Interviewer: The target is eukaryotic translation elongation factor 1 epsilon-1. Where does our 77-residue minibinder sit on it?

Designer: On a mostly helical surface that mixes small, aromatic, polar and charged side chains. All structures and binding outcomes here come from computation, not measurement.

Interviewer: The target sequence is: MAAAAPGAAELELLERLLGLPAGNKYGVQGERKVPVLQTNNGPGLTGLMTIAAHLVRQAKKEQLLGNTAEEKAVVQQWLEYRVTRVNGGSSKEDTRIILKDLNMHLEDKVYLAGNIFTLADILMYYGLHHIMVDLTVQEKEKYLNVSRWFNHIQHYPGVRQHLSNVVFIKNRLYTNAH

The starting binder is: GGGGDDDDDEARQELFERLLPVLLKQPPERKPYFIKYLEQVAVDEGFSDSQRERIAELKEEAEREDAEERRRRRRRQ

Folding the sequences together gives this model.
């Protein structure tokens, strides 16, 4: 395995989650270090979103991309959001905007696409992990729907793996007891 | 008829009609990402010039809405 670019570590987590054999070689391209996957049977694949979708299809788990046209569109929108807004922003202001947007969206939803677990949940979880690890108790309470969703995803079978568990105190998820 | 051009046009229009409400429910800051997907669907499915023109109008509207929302956020901050 080549030295990990940021996207490569996430793709390795995804490979393990999907039950795919190890052995893919990930490179990087450009100043943004966009991941590249060399395939045996065609041109290389560039970008986290393209490669992740390829892995889902390779694992024969295409339901993770959504089943209906509507679900596929919502999944694709969140994947694009993950690779452009989440990857492109790293300031505290960008983080606040991302968390606020997600918190509003998740108010009445179990998963990003609604009622089904998809690749959008997986990649958003991996992309937000470093942010959620650093949130204070007050911030976790402020973004209650994100906290509920993140906690649900990190306990979804096979998802968390070696990543640290982010602690959420149940009383604080459902009360303002500070 | 059978699987001719009329059936394909009806399927394309039905797909467009199914995706439009999903787009309209998105907040302004996320509509551009949905539009990007819709543009790809238009290419993949061979949407008509009229449908592509409608998508372009939606794109312009979404960009205006996003810019207005960003401006409103700055005023509140």

What happens with L19K, in the binder's first helix?

Designer: L19 rests against target A69. The variant underperforms the starting design in silico, so leucine stays. No reliable bound arrangement emerges; a charged lysine probably makes a poor neighbour for alanine's methyl group.

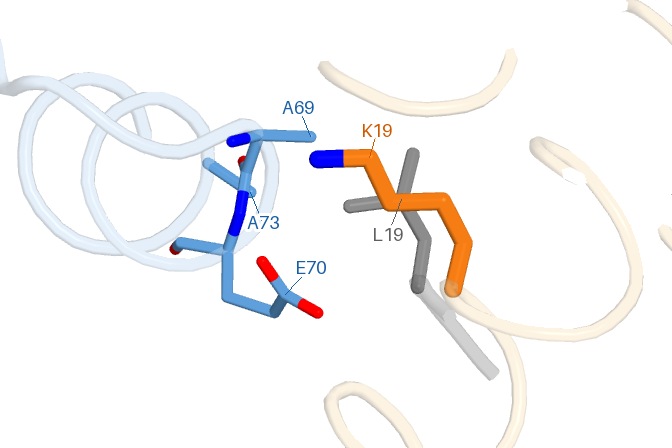
L19K is laid onto the earlier pose near target A69, E70 and A73, with the old side chain gray, the new one orange and target residues blue. Throughout, dashed lines are the polar contacts of just the one model drawn; the discussion ignores those that don't recur across predictions.

Interviewer: And Q40R, in the second helix?

Designer: Q40 has no lasting contact with the target. Arginine outperforms it by a wide margin in silico, making this variant the current lead. R40 hydrogen-bonds to target Q76 and forms a salt bridge with target E80, so its length and positive charge likely explain the gain. Binder Y33 also trades target Q77 for T84, while binder Y37 loses target K72.

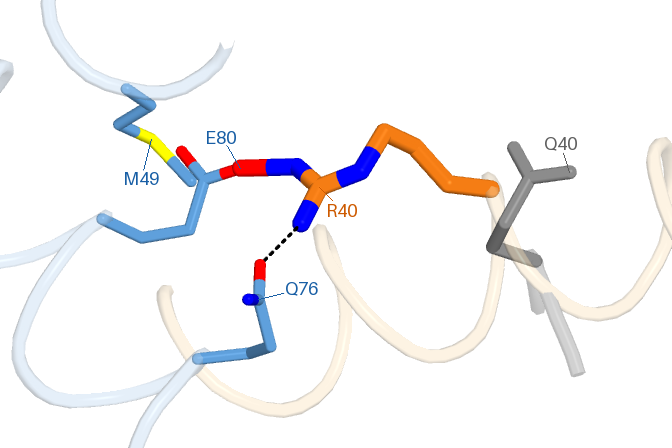
Q40R is shown with target M49, Q76 and E80.

Interviewer: What about Q26T, in the loop between those helices?

Designer: Q26 only grazes target Q77. Even so, the variant badly underperforms the current lead in silico and is dropped. It has no dependable placement on the target. Perhaps the shorter, branched threonine lacks the reach or reshapes the loop.

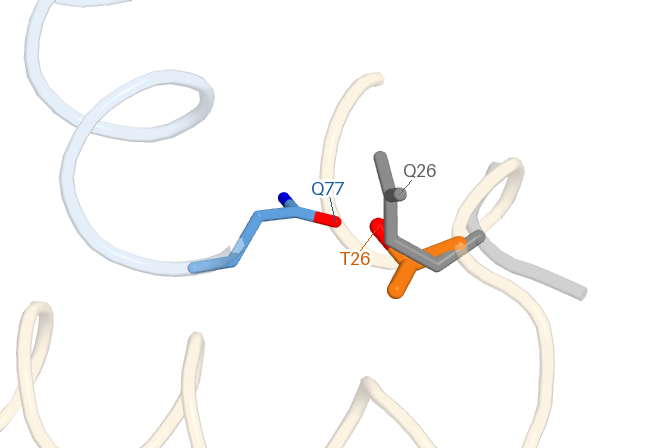
Q26T is shown beside target Q77.

Interviewer: How does L19I+Q26R fare?

Designer: In the current lead, L19 lightly brushes target A69 and A73, as Q26 does target Q77. The pair underperforms heavily in silico, with no convincing complex, and is set aside. Altered branching in the helix or added bulk and charge in the loop could be responsible; their effects can't be separated.

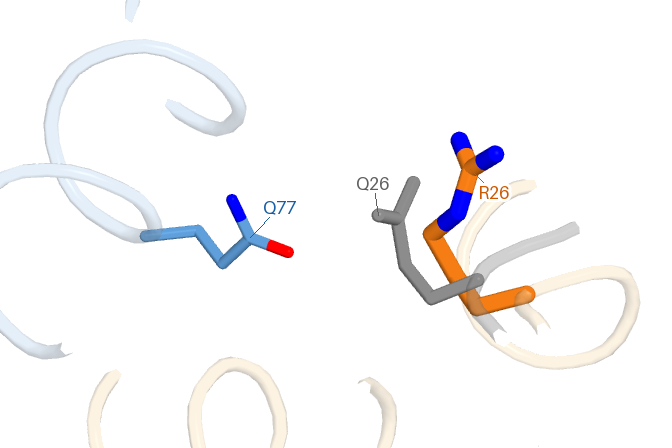
Q26R is laid onto the earlier pose beside target Q77.

Interviewer: Y37F removes a hydroxyl from the second helix. What follows?

Designer: Y37 lies against target A73 and Q76. In silico, phenylalanine greatly underperforms it, so tyrosine stays. The variant's position on the target becomes uncertain. The hydroxyl may suit this partly polar patch, although no specific hydrogen bond accounts for the loss.

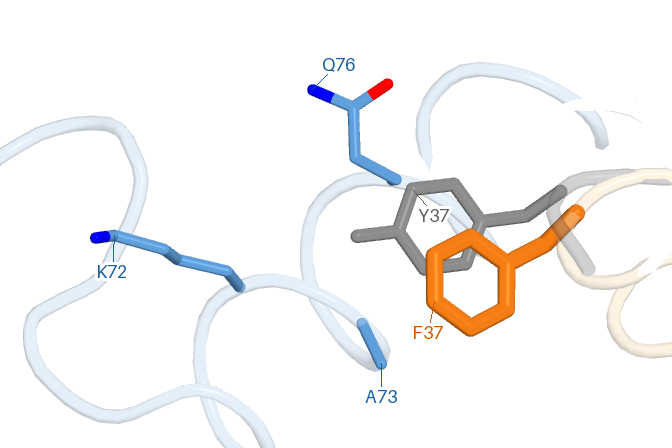
Y37F is overlaid on the earlier pose with target K72, A73 and Q76.

Interviewer: And R18K+K36E?

Designer: R18, in the first helix, makes a salt bridge with target E70, and K36, in the second, makes one with target E80. This variant underperforms severely in silico and is discarded. It yields no trustworthy pose. R18K keeps its charge, whereas K36E would set one acid against another, so repulsion is plausible, but neither substitution is tested alone.

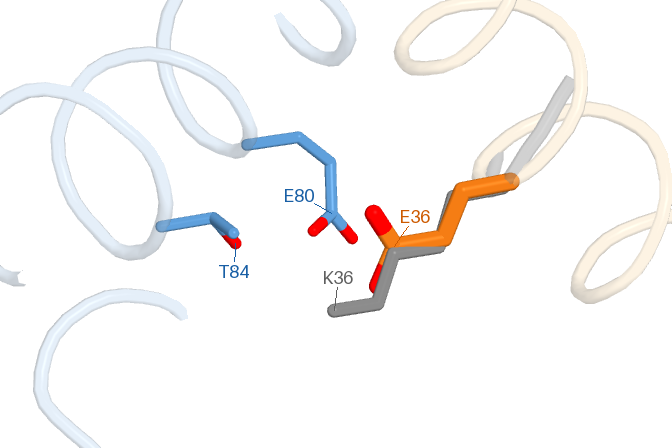
K36E is overlaid on the earlier pose near target E80 and T84.

Interviewer: What does Q51L do in the third helix?

Designer: Q51 makes no regular contact with the target. The variant outperforms the current lead in silico and replaces it. Leucine makes no such contact either, so the interface doesn't explain this. It might stabilize the binder's own helix.

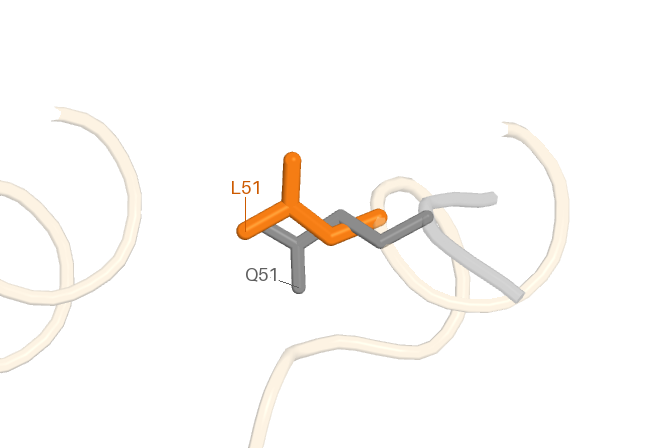
Q51L is shown with no target residue close enough to draw.

Interviewer: What about F34T, in the second helix?

Designer: F34 presses against target A73 and Q77. Threonine underperforms in silico, and phenylalanine is retained. T34 hydrogen-bonds to target Q77, but the ring's packing is gone, and binder Y33 loses target T84. The new bond apparently can't replace a broad nonpolar surface.

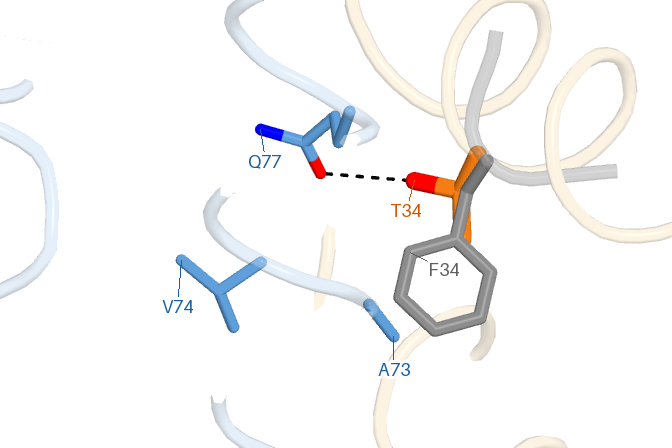
F34T is shown with target A73, V74 and Q77.

Interviewer: How about E29I+S50E?

Designer: Neither E29, in the second helix, nor S50, in the third, steadily touches the target in the current lead. Together the substitutions outperform it in silico, and both are carried forward. I29 settles against target R85 and D101, while E50 stays out of contact. Replacing an acid near target D101 with a nonpolar group could help, though the gain belongs to the pair.

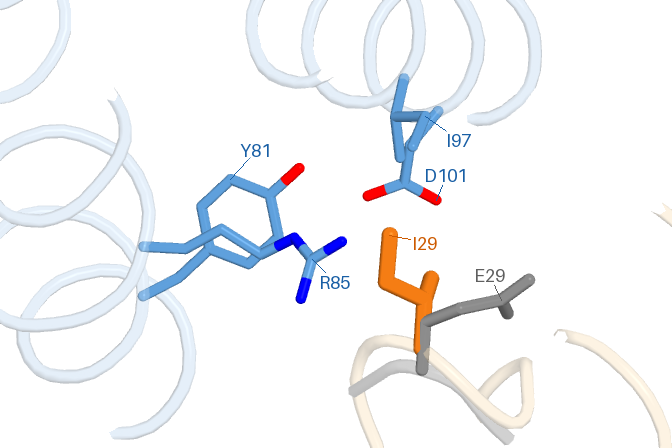
E29I is shown with target Y81, R85, I97 and D101.

Interviewer: And I29L at that same position?

Designer: I29 leans on target R85 and D101. The leucine variant underperforms in silico, so isoleucine remains. Leucine touches the same partners, while binder Y33 gains a hydrogen bond to target T84 and binder R30 loses target H105. Side-chain shape may affect how the neighbours fit, but the contacts give no clear answer.

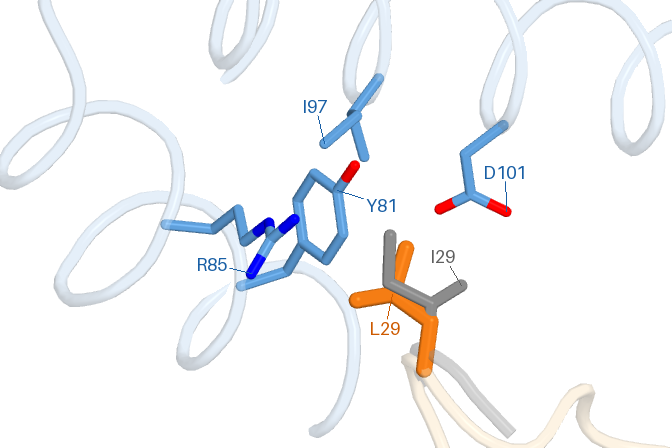
I29L is shown among target Y81, R85, I97 and D101.

Interviewer: What happens next door, with R30N?

Designer: R30 contacts target Q77, W78, Y81, D101 and H105, forming a salt bridge with D101. Asparagine underperforms by a large margin in silico and is not kept. It reaches only target Q77, and binder Y33 and R73 both lose their proximity to target R85. Arginine probably suits this spot because it can lie along aromatic rings while pairing with an acid.

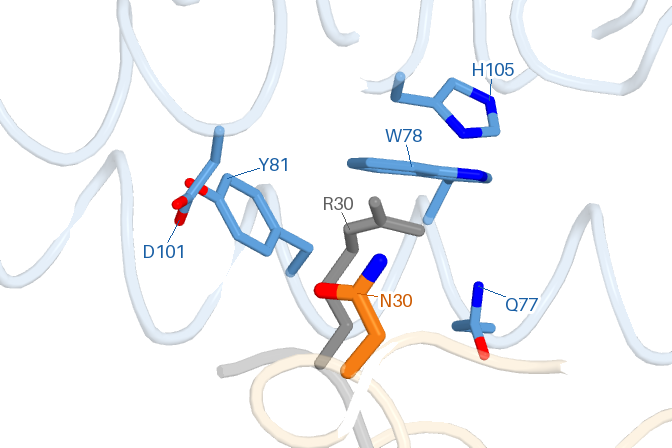
R30N is shown with target Q77, W78, Y81, D101 and H105.

Interviewer: What about E10A, in the first helix?

Designer: E10 has no consistent partner on the target. In silico the variant outperforms the current lead and takes its place. Alanine has no partner either, leaving the gain unexplained by contacts. Its preference for helices, or the removal of a charge from an acidic stretch, may contribute.

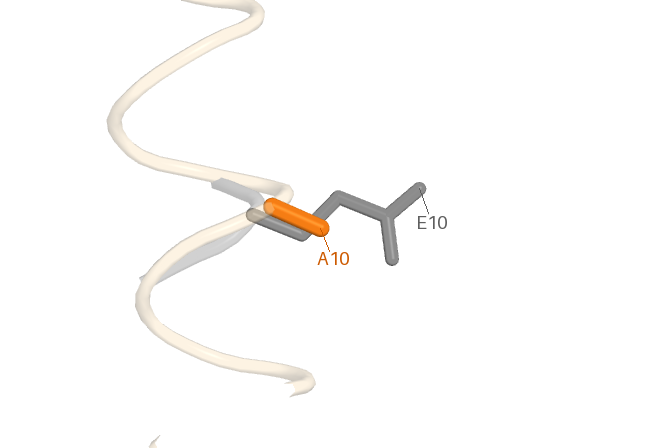
E10A is shown with no target residue in drawing range.

Interviewer: And R52L+R70E, both in the third helix?

Designer: Neither binder arginine steadily engages the target. The variant underperforms sharply in silico, so both are retained. The new residues make no steady contact either, yet the binder adopts a different pose. Shifted charge or disturbed folding might be the cause, and neither substitution can be singled out.

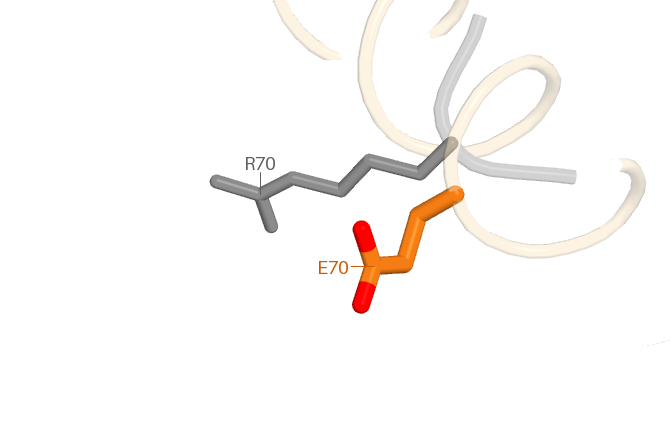
R70E is shown with the old binder laid onto the new pose and no target residue near enough to draw.

Interviewer: How does I29S compare?

Designer: I29 now sits against target Y81, R85 and D101. Serine underperforms it in silico, leaving the current lead in place. S29 hydrogen-bonds to target D101, and binder R40 regains a salt bridge with target E80. However, binder Y33 loses target Q77, and binder R73 leaves target R85 and I97. Given the leucine result, this position seems to favor isoleucine's particular shape as well as its bulk.

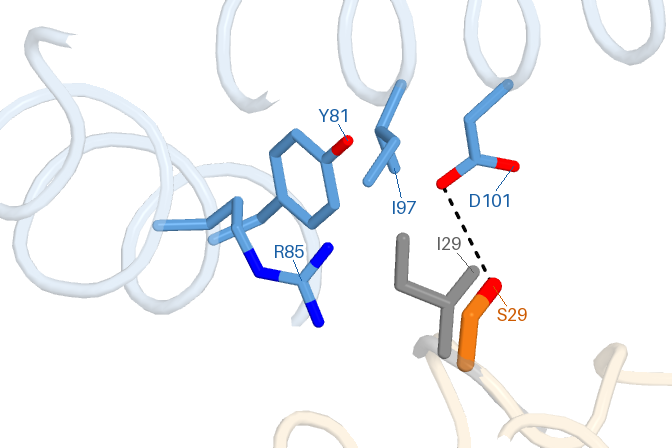
I29S is shown with target Y81, R85, I97 and D101.

Interviewer: E60R reverses a charge in the third helix. What is the result?

Designer: E60 lacks any stable target contact. The variant performs about level with the current lead in silico and isn't adopted. Arginine also finds no partner, which may be why the reversal is tolerated.

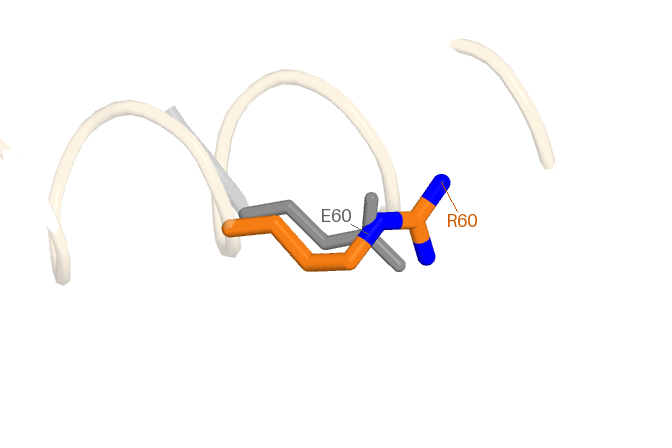
E60R is shown with no target residue close enough to include.

Interviewer: What about Y37I, back in the second helix?

Designer: Y37 still rests on target A73 and Q76. Isoleucine underperforms it greatly in silico, so tyrosine stays. I37 keeps both partners and adds target Q77, but binder L19 loses target A69, and binder R30 and Y33 lose target Q77. Since phenylalanine also fares poorly, nonpolar bulk seems insufficient; the ring and hydroxyl may be needed together.

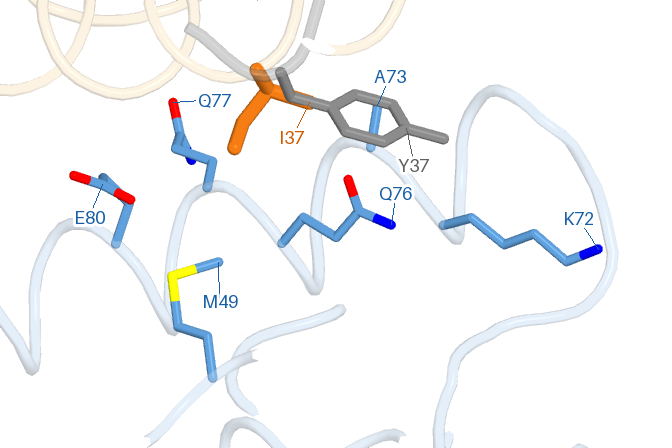
Y37I is shown with target M49, K72, A73, Q76, Q77 and E80.

Interviewer: And D5T+K59R?

Designer: D5, in the first helix, and K59, in the third, have no persistent target contacts. The variant roughly matches the current lead in silico, and neither substitution is kept. The replacements stay out of contact too, consistent with little changing at the interface.

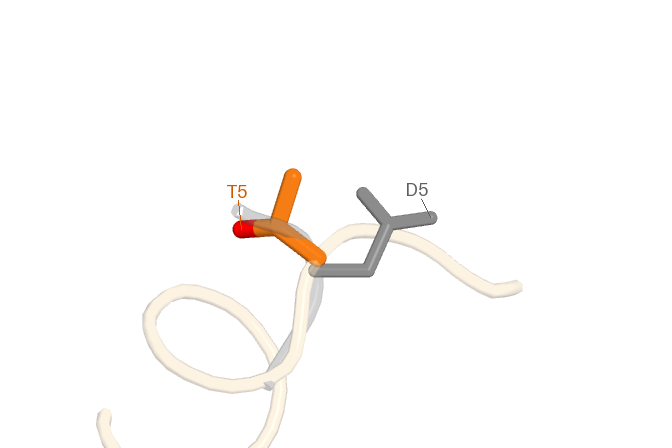
D5T is shown with no target residue within drawing distance.

Interviewer: Which design comes out best overall?

Designer: The one carrying E10A+E29I+Q40R+S50E+Q51L. It far outperforms the starting design in silico, and its interface is predicted with confidence.

Its sequence is: GGGGDDDDDAARQELFERLLPVLLKQPPIRKPYFIKYLERVAVDEGFSDELRERIAELKEEAEREDAEERRRRRRRQ

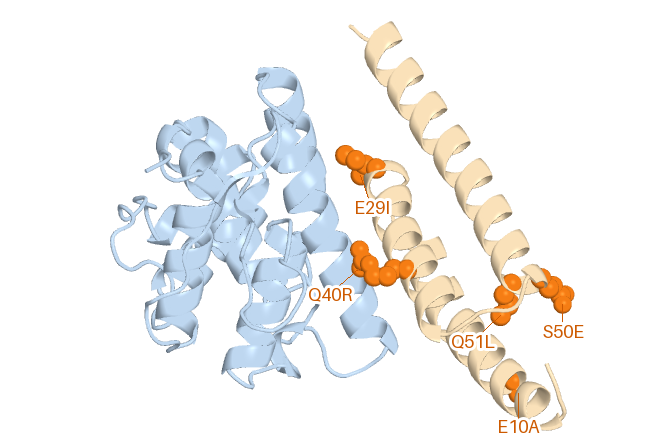
The whole final complex shows the target in pale blue and the binder in pale orange, with side chains that differ from the start as orange spheres.

Interviewer: So what does this target want from a binder?

Designer: The predictions favor an interface carried by the binder's second helix. That means isoleucine at 29 against target Y81, R85 and D101, and arginine at 30 spanning target W78, Y81 and H105 while pairing with D101. They favor phenylalanine at 34 and tyrosine at 37 around target A73. Binder Y33 also packs broadly, though it is never substituted.

Positive side chains appear to suit the target's acids, with binder R18 facing target E70 and binder K36 facing target E80. Arginine at 40 brings a large predicted gain, although its contacts aren't steady in the final model. At the edges, binder L19 and V22 cover target A69 and E70, and binder Q26 hydrogen-bonds to target Q77.

The predictions argue against shrinking binder R30 or F34, dropping the hydroxyl of Y37, putting lysine at 19 or threonine at 26, and probably placing an acid opposite target E80. A new hydrogen bond doesn't make up for lost packing at 29 or 34. Away from the interface, they favor alanine at 10 and leucine at 51, and disfavor R52L+R70E, so even positions without target contacts deserve care.